A nanobody against a ribonuclease P protein

Target, the ribonuclease P protein component from an unclassified Elusimicrobiota bacterium: MKKFSFPGSARLRGRKIFEFVFDKGTKVSTRDLVMWFCLPGSETAADTRPASRGSGGRTAEMGLVVSKKTGGAVRRNRLKRLMREAFRLSKAALTDGTRIIVYPKAGCGIKNLSDARNAMNAVWARAKIKKC

Starting nanobody: QVQLVESGGGLVQAGDSLRLSCAASGRTSRILTMGWFRQAPGKERERVASIFLVEDTTDYADSVKGRFTISRDNAKRTLYLQMNTLKPEDTAVYYCAADTFLGDTYWGQGTQVTVSS

In silico complex, binder last:
């Protein structure tokens, strides 16, 4: 049984596919964000998720890790909402099957949806993962 | 999936220095945070120092600020705790710990530090 957790630790729960992204994915960093990513069909990637029945593909997916060092609960929850909404509005720009994990840096200047979208666009551009 | 092995504990006198090491092996790419905890007899385990590997930033308990320094050697996958100006109240078993992005926490077996007056 686990007896503690680190103060300020960020946690990402859940999916086996994000284990793969951490193990084999590519890391990029910008002023506001750190991101890990895997593209579909990469020789360094294994996609173990079954194909969806009745549909032809899958959209990009994001895991989100927000450290307690980012701020108090109100700040963290607002940041989570902004980042998720920014991703929802922007994910069509990513190649189908792309999987990302996003980590907003402590002290990042993301205050509103426009900031969140700009930060995502910047790290996606640096990673060169947008559709042509 | 992650193994942690501490070393460097021992018996020292007040005012002395000691350096603890923690060797990490296994799936270390998943580690988000590493740190040192300690537990004195009859007391709860307490955090001493943490290092956040993504941003390479550190955090310390108030009781050790200015005396202890946490650091890491990425090439050797080793975490260090430099403990200067040791006091009898620093006497404890010191544990290395690692927390992963997936919420798993791994602990070493601990190393005894005893500071005599």
């Amino acid at each position: 049984m686990k007896k503690f957790s680190f103060p300020g630790s960020a946690r990402l729960r859940g999916r086996k596919i994000f284990e793969f992204v951490f193990d084999k994915g590519t890391k990029v960093s910008t002023r506001d964000l750190v991101m890990w990513f895997c593209l579909p069909g990469s020789e360094t990637a294994a996609d173990t998720r079954p194909a969806s029945r009745g549909s032809g593909g899958r959209t990009a997916e994001m895991g989100l890790v927000v450290s307690k060092k980012t701020g108090g609960a109100v700040r963290r929850n607002r940041l989570k909402r902004l980042m998720r909404e920014a991703f929802r509005l922007s994910k069509a720009a990513l190649t189908d099957g792309t999987r990302i994990i996003v980590y907003p840096k402590a002290g990042c200047g993301i205050k509103n949806l426009s900031d969140a979208r700009n930060a995502m666009n910047a790290v996606w551009a640096r990673a060169k993962i947008k559709k042509c | 999936q992650v193994q942690l092995v501490e070393s460097g504990g021992g018996l020292v006198q007040a005012g002395d220095s000691l350096r603890l090491s923690c060797a990490a092996s296994g799936r270390t790419s998943r580690i988000l945070t590493m740190g040192w905890f300690r537990q004195a007899p009859g007391k709860e385990r307490e955090r001493v120092a943490s290092i956040f590997l993504v941003e390479d930033t550190t955090d310390y308990a108030d009781s050790v600020k200015g005396r202890f320094t946490i650091s890491r050697d990425n090439a050797k996958r080793t975490l260090y705790l430099q403990m200067n100006t040791l006091k009898p109240e620093d006497t404890a078993v010191y544990y290395c710990a690692a927390d992963t992005f997936l919420g798993d926490t791994y602990w070493g077996q601990g190393t005894q530090v005893t500071v005599s007056s």

The target site comprised a helix bearing Arg15, Phe18, Glu19, Phe22 and Asp23, strands bearing Val34, Trp36, Val65 and Tyr103, a loop from Phe4 to Gly14, and flanking residues including Lys69, Lys105 and Ala106. Both chains were numbered sequentially, without an antibody scheme. Every structure and binding outcome here was predicted, and none was measured.

Initially, the binder's CDR1 loop paired Arg27 with target Asp23 and Arg30 with target Glu19. In CDR2, Phe52 lay against target Lys69, while Val54 and Glu55 reached the strands. In CDR3, Phe101 and Leu102 met the helix. Each variant was compared with the parent sequence, the best design up to that point.

The first variant changed arginine 27 to serine, arginine 30 to lysine, serine 50 to phenylalanine and threonine 105 to glutamate. Predicted binding was about the same. In a shifted pose, Ser27 lost the salt bridge to target Asp23, and Lys30 left target Glu19 to take it over. Glu105 paired with target Lys68, while Phe50 found no partner. The new charge pairs may have offset the old.

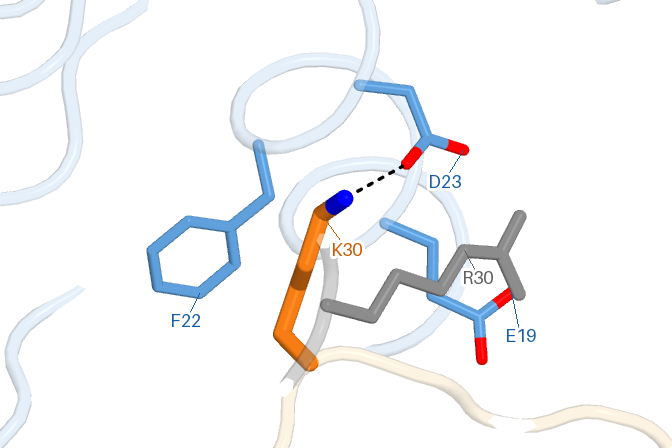
Arginine 30 to lysine near target Glu19, Phe22 and Asp23, with the old side chain gray, the new one orange and the target blue. Each close-up shows one of several predicted models, with close polar atoms joined by dashes; only those that persist from model to model count as bonds in the text.

Changing leucine 32 to alanine, glutamate 55 to aspartate and aspartate 59 to phenylalanine left predicted affinity level. The shorter Asp55 lost the packing on target Tyr103 and the hydrogen bond to the target's Ala106 backbone, and neither Ala32 nor Phe59 held a contact. As the pose moved, binder Val54 left target Trp36 but binder Phe101 reached target Tyr103, perhaps compensating.

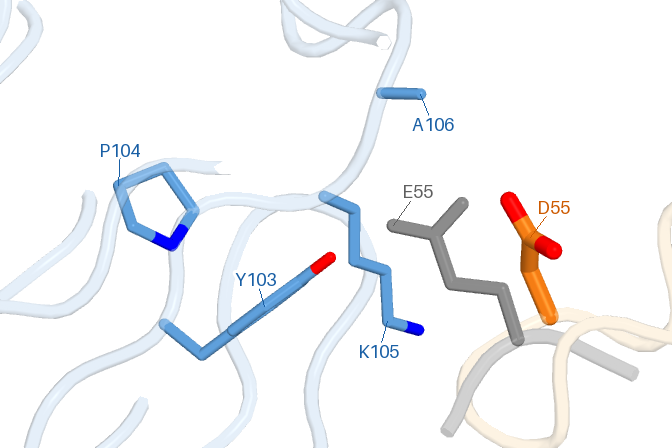
Glutamate 55 to aspartate near target Tyr103, Lys105 and Ala106.

Serine 29 to alanine with threonine 33 to serine, both in CDR1, was disfavored by the calculation. No reliable pose emerged. Ser29 had only grazed target Phe22 and Asp23, and Thr33 had no steady partner, so the contacts did not explain the loss.

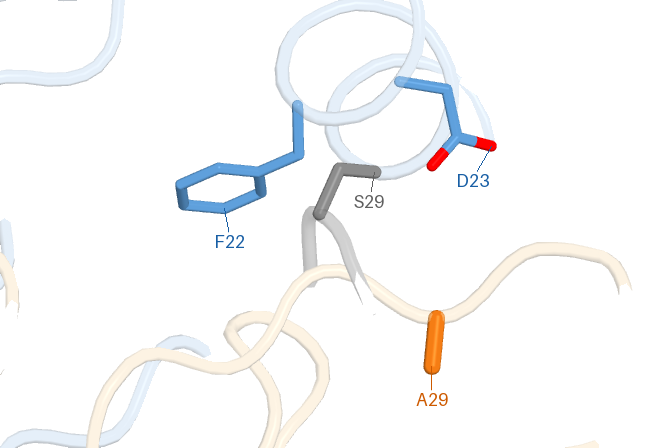
Serine 29 to alanine, overlaid on the parent pose, near target Phe22 and Asp23.

With serine 29 to tryptophan and glycine 103 to serine, predicted binding was weaker. The model could not place this binder confidently either. A bulky indole might have crowded the target helix, or CDR3 might have needed glycine's flexibility, but the two were not separated.

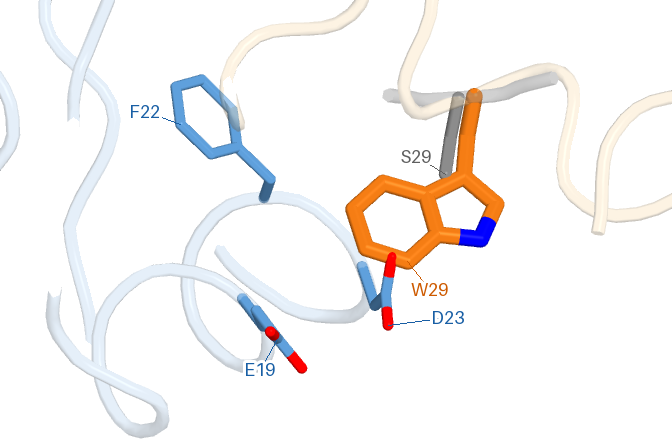
Serine 29 to tryptophan, overlaid on the parent pose, near target Glu19, Phe22 and Asp23.

The next variant combined threonine 33 to serine, threonine 100 to asparagine, phenylalanine 101 to valine and leucine 102 to alanine. It was less likely to bind, by the model, and its pose was uncertain. Phe101 had covered target Phe22 and Val65, and Leu102 had rested on target Glu19. Shrinking both plausibly buried less surface, although the other changes could have contributed.

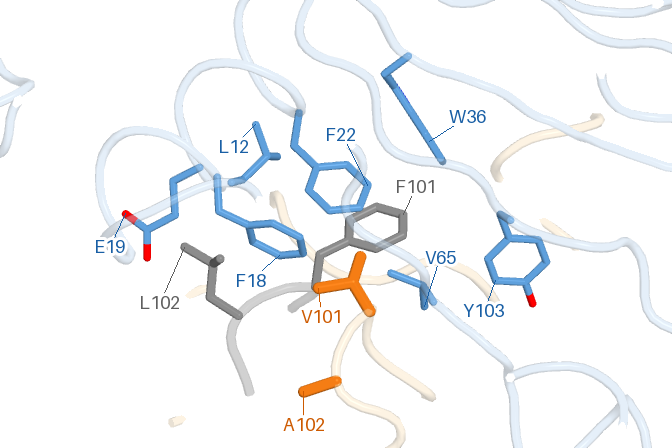
Phenylalanine 101 to valine and leucine 102 to alanine near target Glu19, Phe22 and Val65.

After phenylalanine 52 to leucine and aspartate 99 to glutamate, predicted affinity rose. Where the ring had pressed on target Lys69, Leu52 merely brushed that residue, Ser67 and Tyr103. Glu99 made no steady contact. The binder shifted and its Asp59 formed a salt bridge with target Lys69, possibly because the smaller side chain made room. Both changes entered the parent sequence.

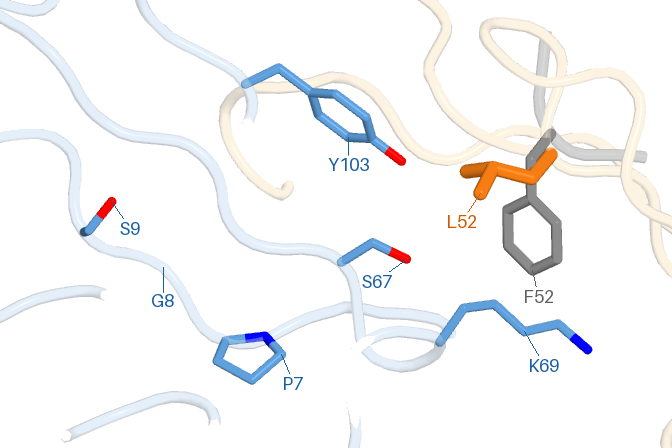
Phenylalanine 52 to leucine near target Ser67, Lys69 and Tyr103.

Glutamate 55 to aspartate with aspartate 104 to glutamine made predicted binding much weaker. No trustworthy pose remained. Glu55 had hydrogen-bonded to target Tyr103 and the Ala106 backbone, and Asp104 had paired with target Arg15, a salt bridge that neutral glutamine cannot make. Asp55 had been tolerated earlier, which cast suspicion on position 104, though the parent sequence now differed.

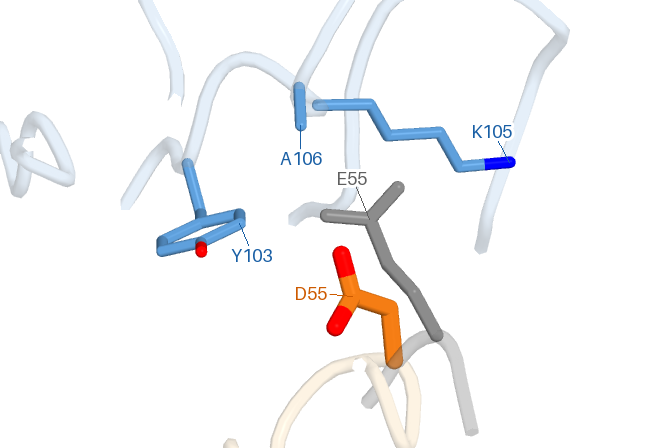
Glutamate 55 to aspartate near target Tyr103, Lys105 and Ala106.

The calculation was indifferent to arginine 27 to leucine plus threonine 105 to isoleucine. Leu27 gave up the salt bridge to target Asp23, and Ile105 stayed clear of the target. In the adjusted pose, binder Thr33 met target Phe6 and binder Leu102 met target Leu12. The Arg27 bridge again looked dispensable.

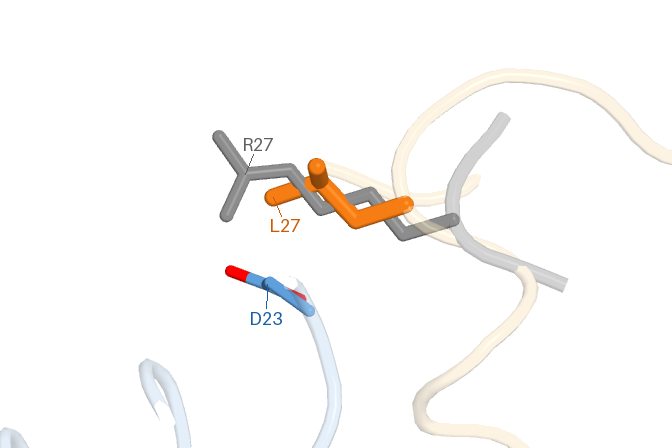
Arginine 27 to leucine near target Asp23.

Arginine 30 to glutamate, aspartate 59 to asparagine, alanine 98 to leucine and phenylalanine 101 to isoleucine together had little effect on predicted affinity. The pose shifted, and the binder lost its salt bridges to target Glu19, Asp23 and Lys69, but Glu30 found target Lys27. Leu98 held no contact. Ile101 kept phenylalanine's packing on target Phe22, Trp36 and Val65, suggesting that this greasy patch did not require a ring.

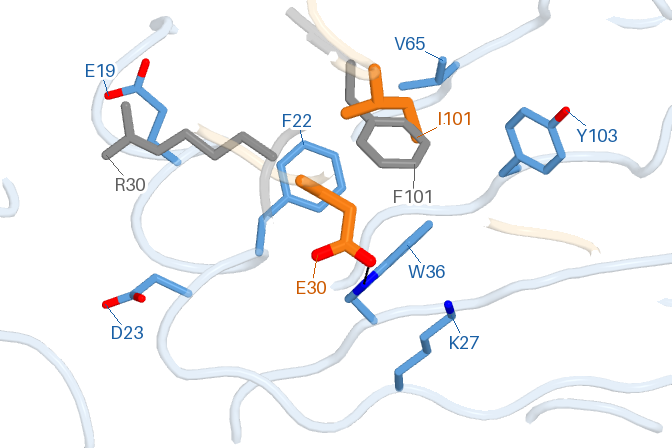
Phenylalanine 101 to isoleucine and arginine 30 to glutamate near target Phe22, Lys27, Trp36 and Val65.

A variant with leucine 32 to glutamine, leucine 52 to isoleucine, glutamate 99 to histidine and glycine 103 to asparagine was favored by the calculation. Gln32 touched target Tyr103 more lightly than leucine had, Ile52 packed against target Lys69, and His99 and Asn103 had no steady partners. The binder resettled, bringing its Phe101 onto target Tyr103 and letting its Leu102 make a backbone hydrogen bond with target Arg15. The gain may have come from this seating of CDR3, but no single change could be credited. All four were carried forward.

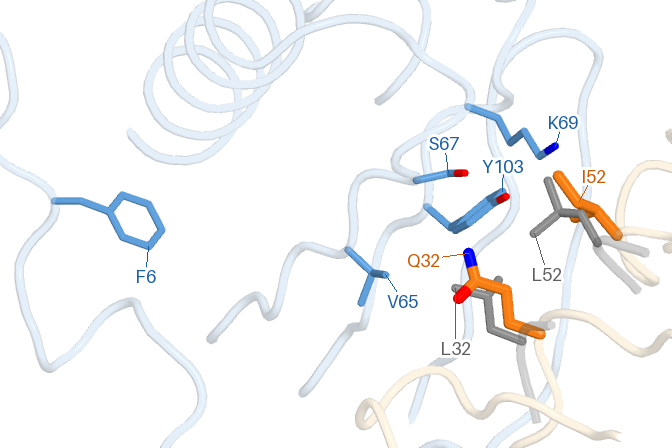
Leucine 52 to isoleucine and leucine 32 to glutamine near target Ser67, Lys69 and Tyr103.

When leucine 102 alone was changed to glutamine, predicted affinity fell sharply. Leucine had nestled among target Arg15, Phe18, Glu19 and Phe22, and glutamine kept only the last two. The backbone hydrogen bond disappeared, as did the links from binder Asp104 to target Arg15 and binder Glu55 to target Ala106, despite new packing on target Ser9 and Arg11. A polar amide probably suited this aromatic-lined surface poorly.

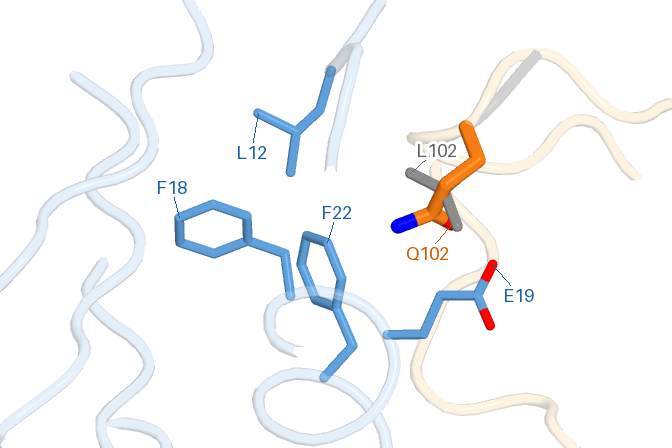
Leucine 102 to glutamine, with the parent overlaid on the new pose, near target Phe18, Glu19 and Phe22.

Leucine 102 to tryptophan gave stronger predicted binding. Trp102 retained all four packing partners, added target Leu12 and hydrogen-bonded to its backbone. The indole, a broad nonpolar face with a hydrogen-bond donor, apparently filled the site better. Binder Ser29 and Arg30 also settled on target Phe22, although Arg30 neared the like-charged target Arg15 and binder Ile52 left target Lys69. Trp102 joined the parent sequence.

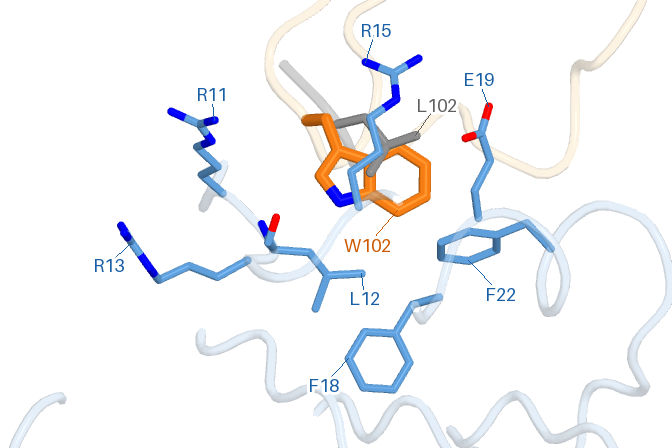
Leucine 102 to tryptophan, with the parent overlaid on the new pose, near target Leu12, Arg15, Phe18, Glu19 and Phe22.

Arginine 30 to isoleucine, glutamate 55 to isoleucine, phenylalanine 101 to tyrosine and aspartate 104 to tryptophan made a variant far less likely to bind, by the model. It found no convincing pose. The changes removed side chains that had made polar bonds to target Asp23, Tyr103 and Arg15, and added a hydroxyl to a ring in nonpolar surroundings. Any of these might have been responsible.

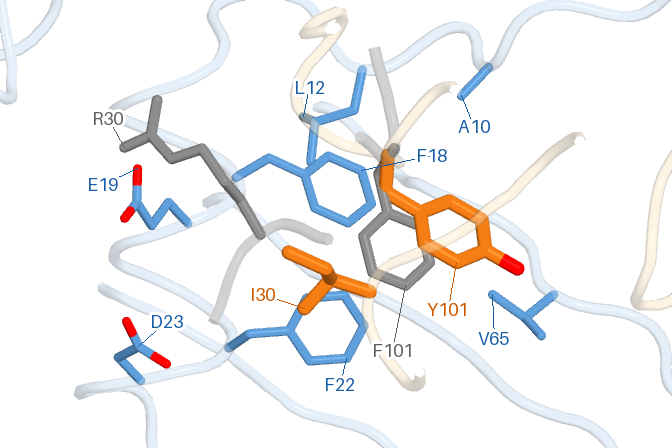
Phenylalanine 101 to tyrosine and arginine 30 to isoleucine near target Leu12, Phe22, Asp23 and Val65.

Predicted binding held steady with arginine 30 to tyrosine and threonine 57 to aspartate. Tyr30 stayed on target Phe22, shedding both the bridge to target Asp23 and the repulsion from target Arg15. Asp57 added a salt bridge to target Lys69, and binder Arg27 and Ser29 bonded to target Glu19 and Asp23, respectively. Gains and losses seemed to cancel.

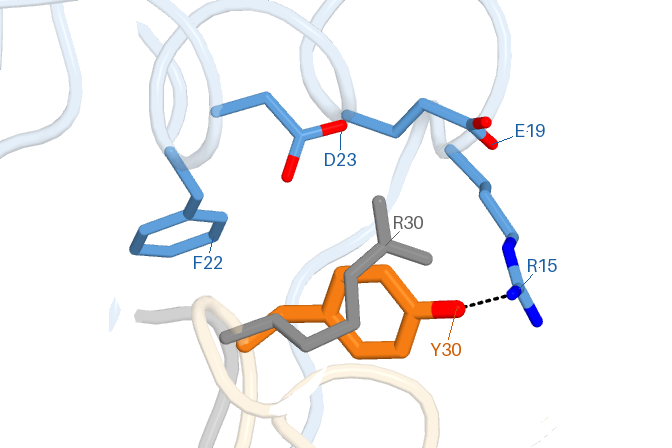
Arginine 30 to tyrosine near target Arg15, Phe22 and Asp23.

Threonine 33 to alanine, on its own, was strongly disfavored by the calculation. The binder's position became uncertain. Thr33 had packed on target Phe6 and hydrogen-bonded to target Ser9, and losing that hydroxyl may have mattered in this parent sequence.

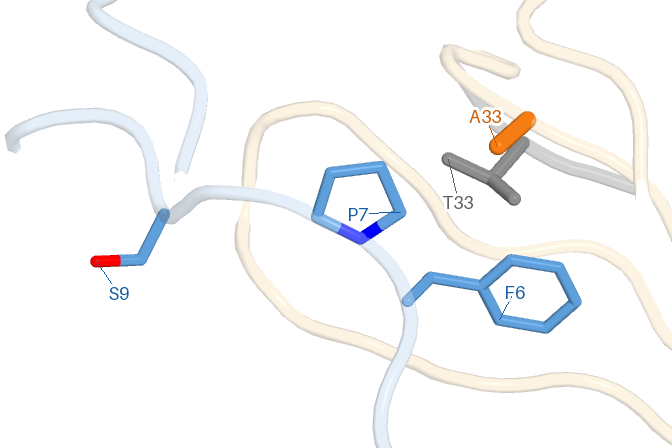
Threonine 33 to alanine near target Phe6 and Ser9.

With isoleucine 52 to leucine alone, predicted affinity dropped steeply, and no dependable pose was found. Ile52 had packed only on target Gly8, and leucine had served in an earlier parent sequence, so the contacts offered no clear explanation.

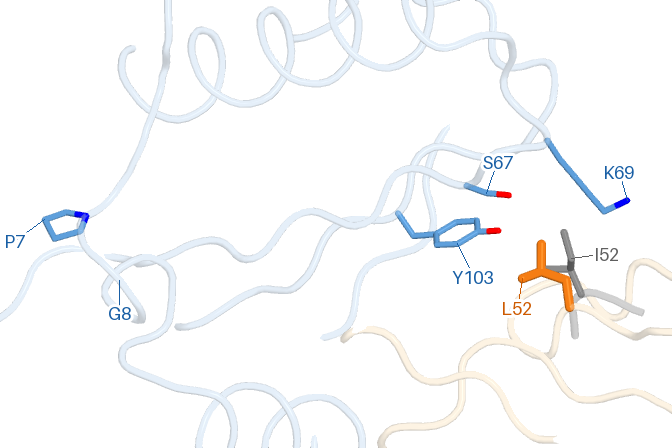
Isoleucine 52 to leucine near target Pro7, Gly8 and Lys69.

Threonine 33 to alanine, isoleucine 52 to leucine and asparagine 103 to glycine were then combined, and predicted binding was stronger. Ala33 kept target Phe6 without the hydrogen bond, Leu52 covered target Gly8 and Ser9, and Gly103 eased away from target Arg11. Binder Ala97 and Thr105 gained contact with target Phe6 as binder Ser50 lost it, and binder Glu55 released target Tyr103. Two individually harmful changes thus succeeded in company. Glycine may have freed CDR3 to accommodate them, but it was not tested alone in this parent sequence. All three were kept.

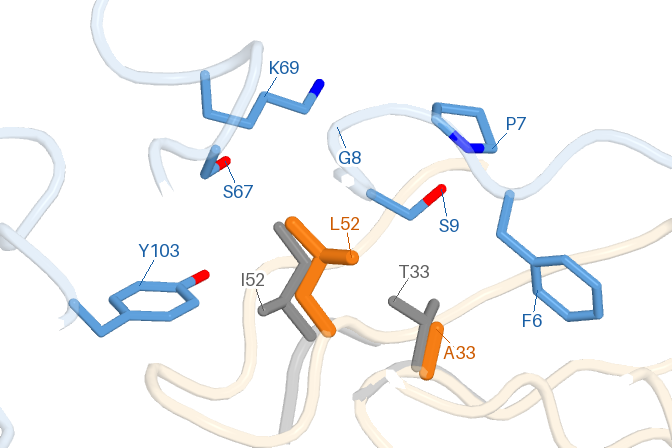
Isoleucine 52 to leucine and threonine 33 to alanine near target Phe6, Gly8 and Ser9.

That variant was the best overall, with a confidently modelled interface and far stronger predicted binding than the start. Its net changes were Gln32, Ala33, Leu52, His99 and Trp102.

Final nanobody: QVQLVESGGGLVQAGDSLRLSCAASGRTSRIQAMGWFRQAPGKERERVASILLVEDTTDYADSVKGRFTISRDNAKRTLYLQMNTLKPEDTAVYYCAAHTFWGDTYWGQGTQVTVSS

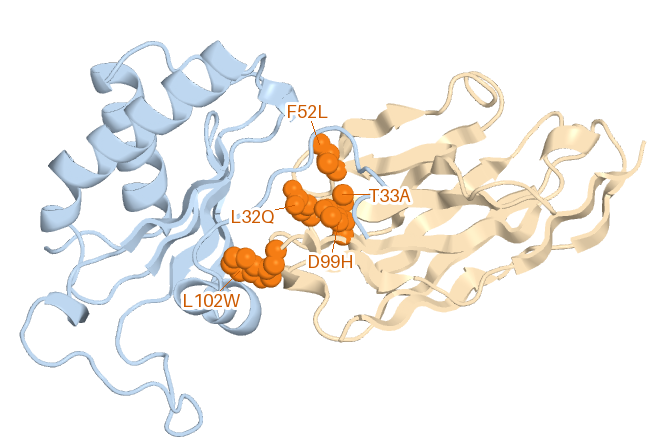
The final complex, with the target pale blue, the binder pale orange and side chains that differ from the start as orange spheres.

Against this target, the predictions favored a hydrophobic CDR3 tip: tryptophan at 102 against target Leu12, Arg15, Phe18 and Phe22, and phenylalanine or possibly isoleucine at 101 against target Phe22, Trp36 and Val65. Binder Val54 supplied further nonpolar cover on the strands. The target's Phe4 and Phe6 were met by nonpolar surface from binder Ala33, Ala97, His99 and framework Phe37 and Trp107.

Around this core, the favored design kept acidic side chains, with Asp104 facing target Arg15, Asp59 facing target Lys69 and Glu55 reaching the target's Ala106 backbone. The charges at binder positions 27 and 30 appeared negotiable. The predictions argued against glutamine at 102, against shrinking 101 and 102 together and, less directly, against removing the charge at 104. They also warned against choosing positions 33, 52 and 103 independently, since Ala33 and Leu52 each failed alone yet were favored together alongside Gly103.